Nanobody variants against a bacteriophage protein

Target, a phage protein: MKINTTIKIQGQEFTGIVTIDSYNIDEEYMEDFLAGEEEGIDEIRSWVDHKMGDISKVKASYKNGSLVATYSVGRGLKAEIELDYSSMATSEDMEDLDKESIEDMANELILATLEITKVEAA

Starting nanobody: QVQLVESGGGLVQPGGSLRLSCAASGFTFSDYLMNWYRQVPGQGLEWVTSILTEGLTLYADSVKGRFTVSRDNPKSTVSLQMNSLKPEDTGVYYCMARHKKYVGDKHWGQGTQVTVSS

Backbone model:
């Protein structure tokens, strides 16, 4: 089932499609979701969160004081963003990190601020 | 079932030290990033420090060099050593666990009061 999904990362919004397996979703929640009812929306948001956690990927690079990352969920949702790391590290700290640590830092900055603000049937 | 319990708060003079502890239960501790936040009266929550699942530590500029976070995965605890305390460090300190994958999987402790006063 294709879900039109809006996320927010550090205050910036991105929209795309997250595909979930709806076979095991209780029909009452599915009916509530399609009707725009809060309990159905909350349930589908939880399924989208789980799918995003299972398949999302983060790529990042740090150059000249800028931390740039791409957050991807399959082929349907892609967020490219320059991350504000200043609340969690100095530029001196960032320059001491290796490539794997840069990507781990970017992933934490994304997940710390990531909100699923809207889900609807696509 | 999921529980985070902070301890070690109290009253201390400026320049003093405290060690906070957060005991976790009801989840697989090693899958969670551990965080400390503080609530200053009249302000929102302020992020203080994080320790990632792989052990990377991150600090707010206001506490860097004075505070040290650590975790003990076998004991399911995270600790915050606070040195050279200032009156502006006064607040309620919260332990927070965030799943490394799922953004809806967050848990908060009830907080421990830290008061730095002459």
């Amino acid at each position: 089932m294709k879900i039109n999904t809006t996320i927010k990362i550090q205050g910036q919004e991105f929209t795309g499609i997250v595909t979930i397996d709806s076979y095991n979703i209780d029909e009452e929640y599915m009916e509530d979701f399609l009707a725009g009812e809060e309990e159905g929306i909350d349930e589908i948001r939880s399924w989208v969160d789980h799918k995003m956690g299972d398949i999302s990927k983060v790529k990042a690079s740090y150059k000249n004081g800028s931390l740039v990352a791409t957050y991807s969920v399959g082929r349907g949702l892609k967020a490219e963003i320059e991350l504000d790391y200043s609340s969690m590290a100095t530029s001196e700290d960032m320059e001491d990190l290796d490539k794997e640590s840069i990507e781990d830092m970017a992933n934490e900055l994304i997940l710390a601020t990531l909100e699923i603000t809207k889900v609807e049937a696509a | 079932q999921v529980q985070l319990v902070e301890s070690g708060g109290g009253l201390v003079q400026p320049g003093g030290s405290l060690r906070l502890s957060c005991a976790a239960s009801g989840f697989t501790f090693s899958d969670y990033l551990m965080n400390w936040y503080r609530q200053v009266p009249g302000q929102g929550l302020e992020w203080v420090t994080s320790i990632l699942t792989e052990g990377l530590t991150l600090y707010a500029d206001s506490v860097k060099g004075r505070f040290t976070v650590s975790r003990d995965n076998p004991k399911s605890t995270v600790s915050l050593q606070m040195n050279s305390l200032k009156p502006e460090d006064t607040g309620v300190y919260y332990c927070m666990a965030r799943h490394k994958k799922y953004v809806g999987d967050k848990h908060w402790g009830q907080g421990t009061q830290v008061t730095v006063s002459s």

The site was largely helical, with acidic target residues (D49, D54, D93, E108) alongside hydrophobic ones (M88, M105, A112, L114). Numbering runs sequentially along each chain, not by an antibody scheme. All structures and binding effects here came from computation rather than experiment.

1. L58Y+V103L. Binder L58 (CDR2) lay against target M88 and M105, while V103 (CDR3) touched target L114 and made a backbone hydrogen bond to D49. The pair was predicted to weaken binding. No reliable pose emerged, leaving the cause unclear.

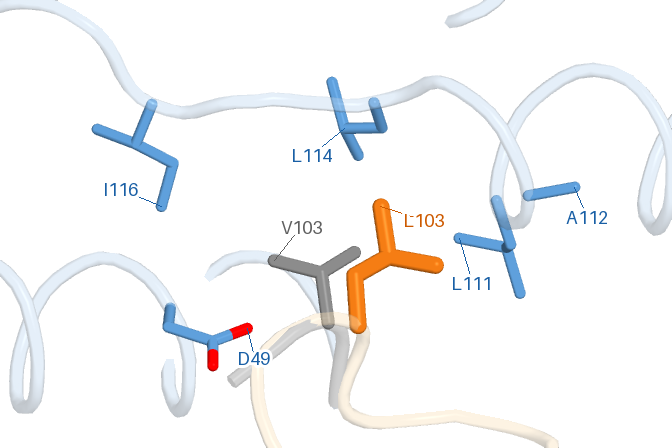
V103L overlaid on the earlier pose near target D49, L114 and I116, with the old side chain gray, the new one orange and target residues blue. Dashes in these pictures mark polar contacts in a single prediction; the discussion ignores those that don't recur across predictions.

2. L33Y+V103I. Binder L33 (CDR1) rested on target E108, and V103 on L114. This variant was a far better predicted binder and became the current lead. Y33 hydrogen-bonded to target D104 and N107, while I103 packed against D49, L114 and I116. A hydroxyl among polar groups and a larger hydrophobic side chain could each have helped.

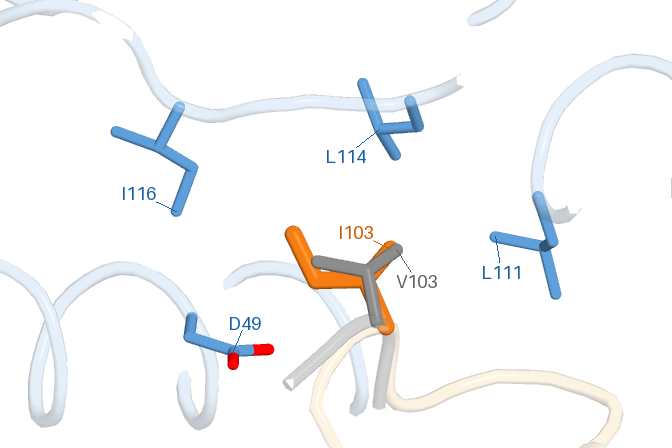
V103I beside target D49, L114 and I116.

3. L52H+Y102S. Binder L52 (CDR2) contacted target D104, M105 and E108; Y102 (CDR3) covered H50 and G53 and hydrogen-bonded to D54. Predicted binding weakened sharply. The pose was uncertain, but both changes removed nonpolar surface that may have mattered.

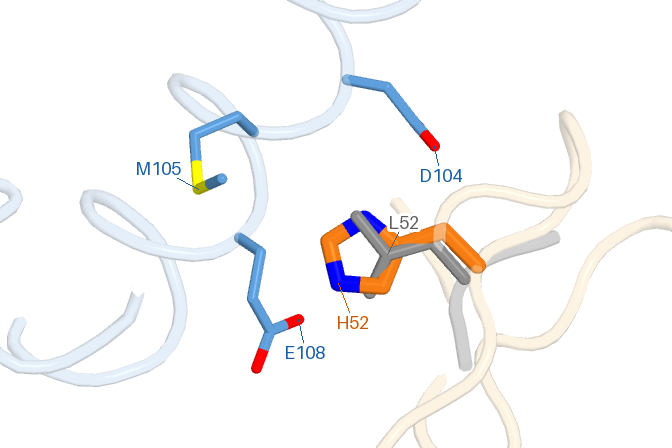
L52H near target D104, M105 and E108.

4. S50Y+E54R. In CDR2, S50 grazed target M88 and E108, while E54 sat near the like-charged target E100 and bonded to D104 through its backbone. The result was a much poorer predicted binder, with no dependable pose. Arginine should suit an acidic patch, so the added bulk at either position may have been the obstacle.

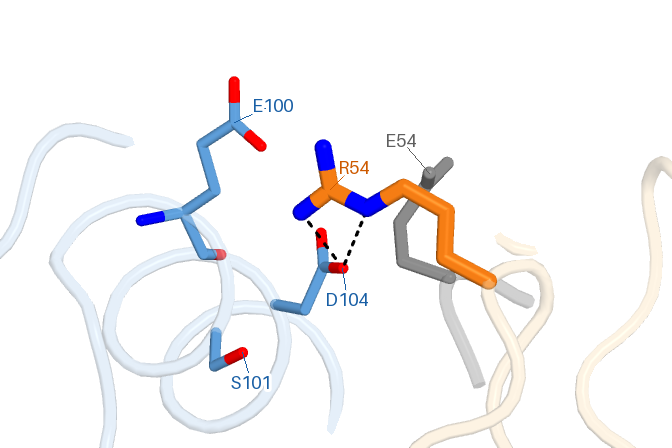
E54R near target E100 and D104.

5. L56I+L58F. Binder L56 (CDR2) touched target L97 and S101, and L58 touched M88 and M105. Predicted binding was essentially unchanged, and the current lead stayed. F58 additionally reached target A89 and L97, but I56 lost S101 and binder E54 lost D104. Gains and losses may have cancelled.

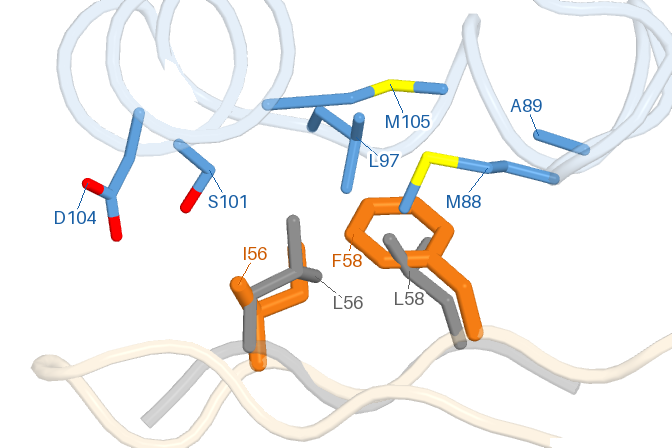
L56I+L58F among target M88, A89, L97, S101 and M105.

6. Y33D+G104R. Binder Y33 hydrogen-bonded to target D104 and N107, and the backbone of G104 (CDR3) to D49. These changes were predicted to weaken binding greatly. No pose could be trusted, though aspartate between target D104 and E108 would probably be repelled, and arginine might crowd the glycine's place.

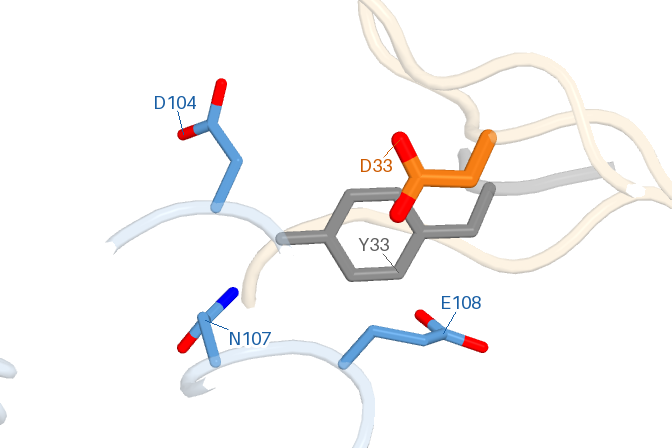
Y33D near target D104, N107 and E108.

7. Y102H+G104W. Binder Y102 engaged target H50, G53 and D54, and G104 bonded to D49. This was a poorer predicted binder. H102 still touched target G53 and D54 but lost H50 and the hydrogen bond, while W104 leaned on D49 without the backbone bond. Packing seemingly failed to make up for the lost polar contacts.

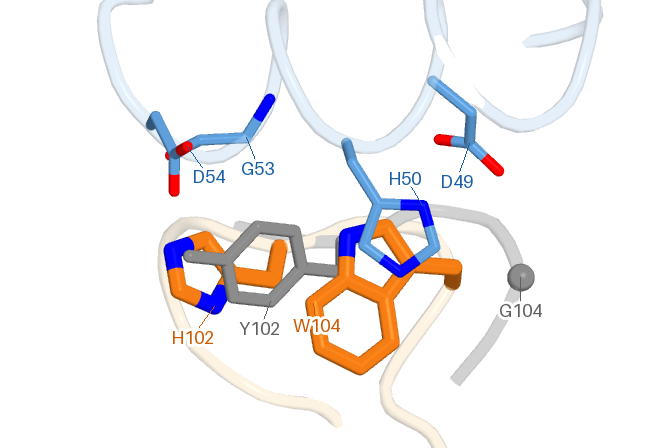
Y102H+G104W beside target D49, H50, G53 and D54.

8. N35R+L56Y. Binder N35 (CDR1) only brushed target E108, and L56 lay on L97 and S101. The pair was predicted to weaken binding severely. The model found no convincing placement; either larger side chain may have lacked room.

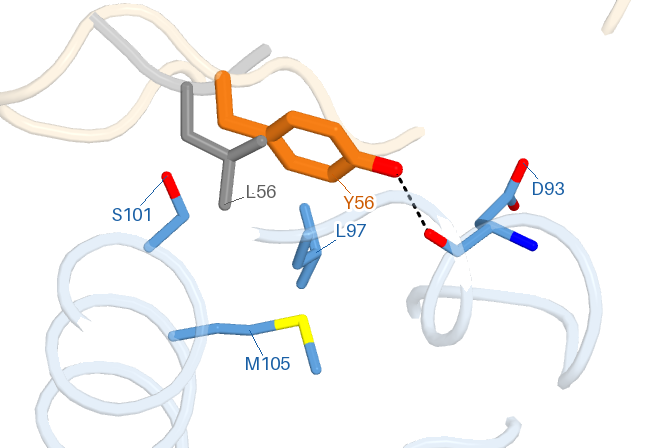
L56Y near target L97, S101 and M105.

9. T53Y+K101E. Binder T53 (CDR2) had marginal contact with target D104, and K101 (CDR3) rested on G53. Predicted binding was much weaker, and the pose unreliable. Glutamate facing an acidic target was a plausible cause, as was tyrosine's bulk.

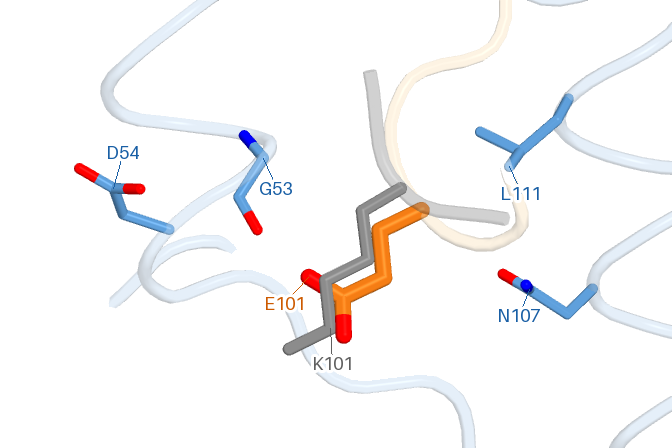
K101E overlaid on the earlier pose near target G53 and D54.

10. E54S+K101S. Binder E54 touched target E100 and D104, and K101 touched G53. The variant was predicted to strengthen binding and became the current lead. S54 kept the backbone bond to target D104 and added a side-chain hydrogen bond, while binder S101 still met G53. Relief of repulsion at position 54 was the likelier reason, though it was not tested alone.

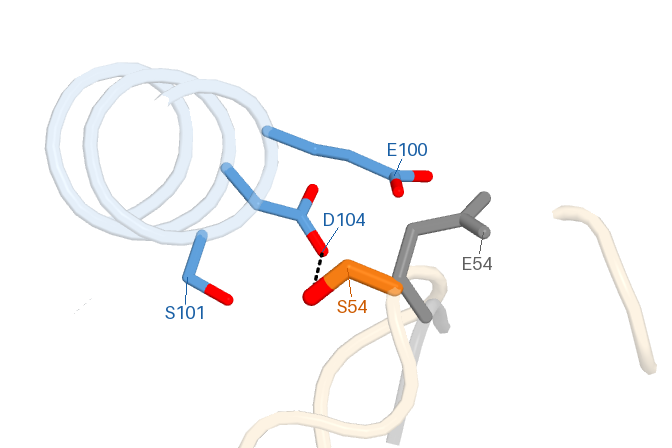
E54S beside target E100 and D104.

11. S54A+R98Y. Binder S54 hydrogen-bonded to target D104; R98 (CDR3) formed a salt bridge with E108 and lay on L111 and A112. A far poorer predicted binder resulted. A54 retained the backbone bond but had no hydroxyl to offer. Y98 gave up the salt bridge, packing on target L111 and A112 and bonding to their backbone. The missing hydroxyl or the ring's fit could have been responsible.

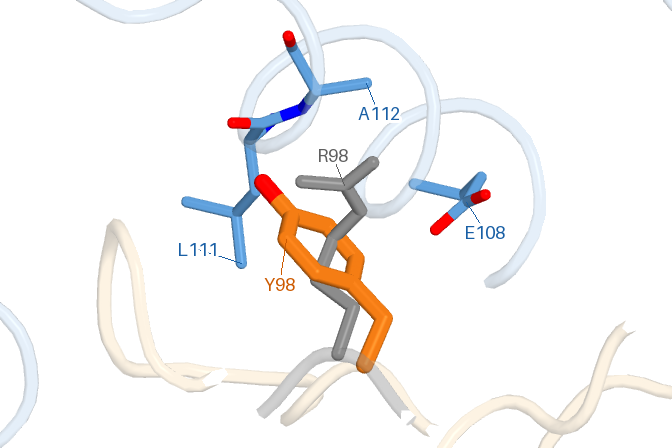
R98Y beside target E108, L111 and A112.

12. S50N+S101K. Binder S50 skimmed target M88, and binder S101 touched G53. Together the changes were predicted to strengthen binding, and both were carried forward. N50 lightly touched target M88 and E108, the restored K101 stayed on G53, and binder N35 gained a hydrogen bond to E108. That bond or the recovered positive charge may have helped.

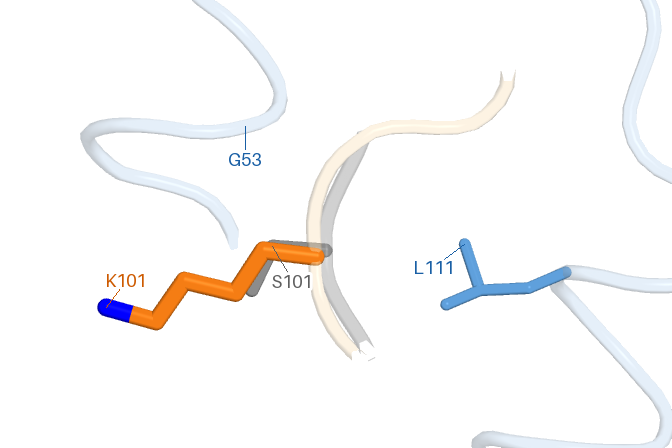
S101K near target G53 and L111.

13. R98L+D105P. Binder R98 paired with target E108 and touched L111 and A112, whereas D105 (CDR3) had no consistent target contact. This better predicted binder became the current lead. L98 kept the hydrophobic packing without the salt bridge. Binder N50 gained a hydrogen bond to target E108 and I103 a backbone bond to D49, although Y33 and T53 lost some contacts. Leucine may have suited the nonpolar patch, and proline, still making no steady contact, may have stiffened the loop.

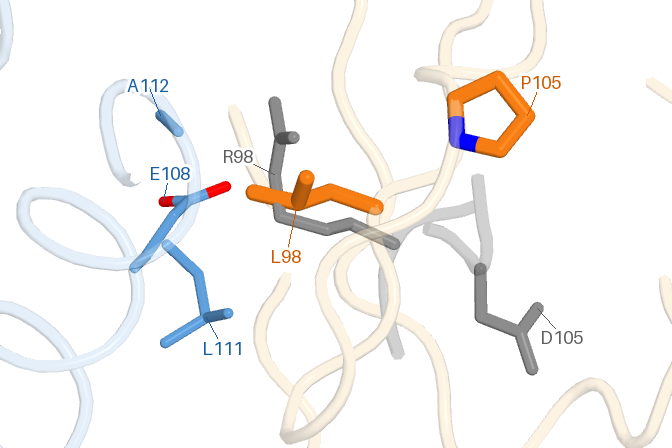
R98L+D105P with target E108, L111 and A112.

14. N35I+L98R. Binder N35 hydrogen-bonded to target E108, and L98 lay against L111 and A112. The combination was predicted to weaken binding substantially. R98 regained the salt bridge, but I35 hardly met target E108 and binder K106 lost its hold on A112. The salt bridge apparently could not offset those losses.

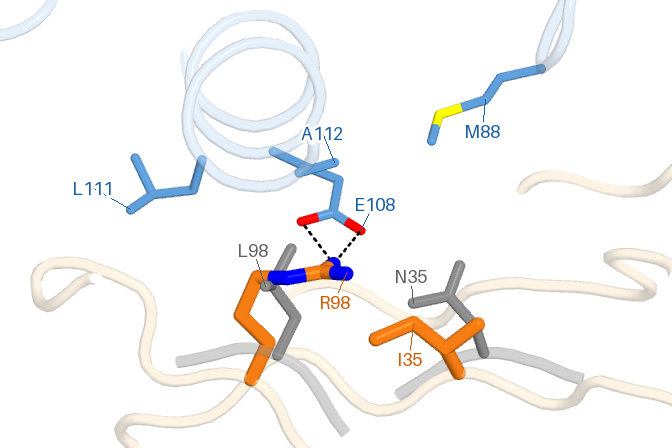
N35I+L98R near target E108, L111 and A112.

15. Y33H+L56N. Binder Y33 engaged target D104, N107 and E108, and L56 touched target S101. Predicted binding weakened steeply. H33 kept target N107 and E108 but lost D104, while N56 added a hydrogen bond to S101. Histidine's shorter reach or the loss of leucine's nonpolar surface may explain the drop.

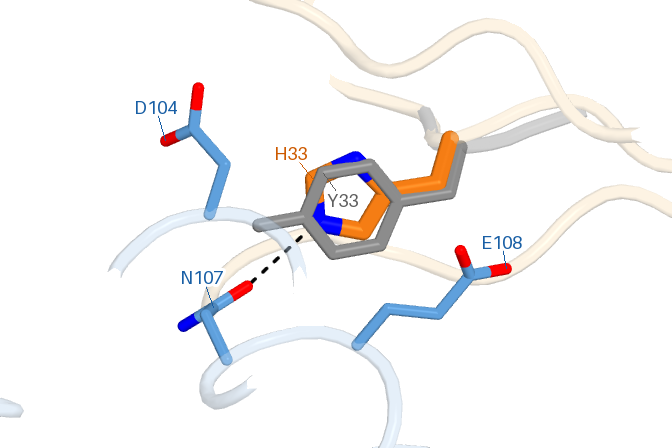
Y33H beside target D104, N107 and E108.

16. L56M+Y102S. Binder L56 touched target S101, and Y102 spanned H50, G53 and D54. This variant was a much poorer predicted binder. M56 preserved its contact, but S102 only grazed target G53, and binder S54 lost its backbone bond and packing with D104. Losing the tyrosine probably mattered, consistent with variants 3 and 7.

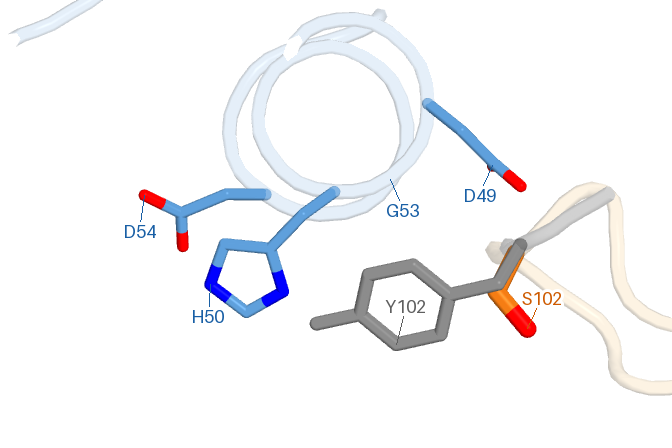
Y102S near target H50, G53 and D54.

Variant 13 was the best overall, carrying L33Y+S50N+E54S+R98L+V103I+D105P. It was a far better predicted binder than the start, with a confidently modelled interface.

Final nanobody: QVQLVESGGGLVQPGGSLRLSCAASGFTFSDYYMNWYRQVPGQGLEWVTNILTSGLTLYADSVKGRFTVSRDNPKSTVSLQMNSLKPEDTGVYYCMALHKKYIGPKHWGQGTQVTVSS

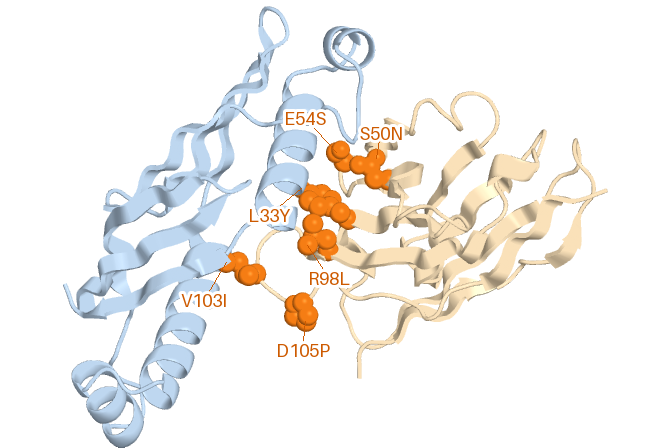
The final complex, with the target pale blue, the binder pale orange and side chains that differ from the start as orange spheres.

The predictions favored neutral hydrogen-bond donors facing the target's acidic helix: binder Y33 for target D104 and N107, S54 for D104, and N35 and N50 for E108. They also favored aliphatic side chains on the neighboring hydrophobic surface, with binder L98 on target L111 and A112, and I103 on L114 and I116. Binder Y102 supplied both a ring for target H50 and G53 and a hydroxyl for D54. The CDR2 leucines at 52, 56 and 58 added packing, while framework W47 met target M88 and K64 paired with D93.

The predictions argued against acidic residues at binder positions 33, 54 and 101, bulky ones at 35, 50, 53 and 104, and replacing either Y33 or Y102 with something smaller. Because every change was tried with a partner, these preferences remain inferences rather than isolated effects.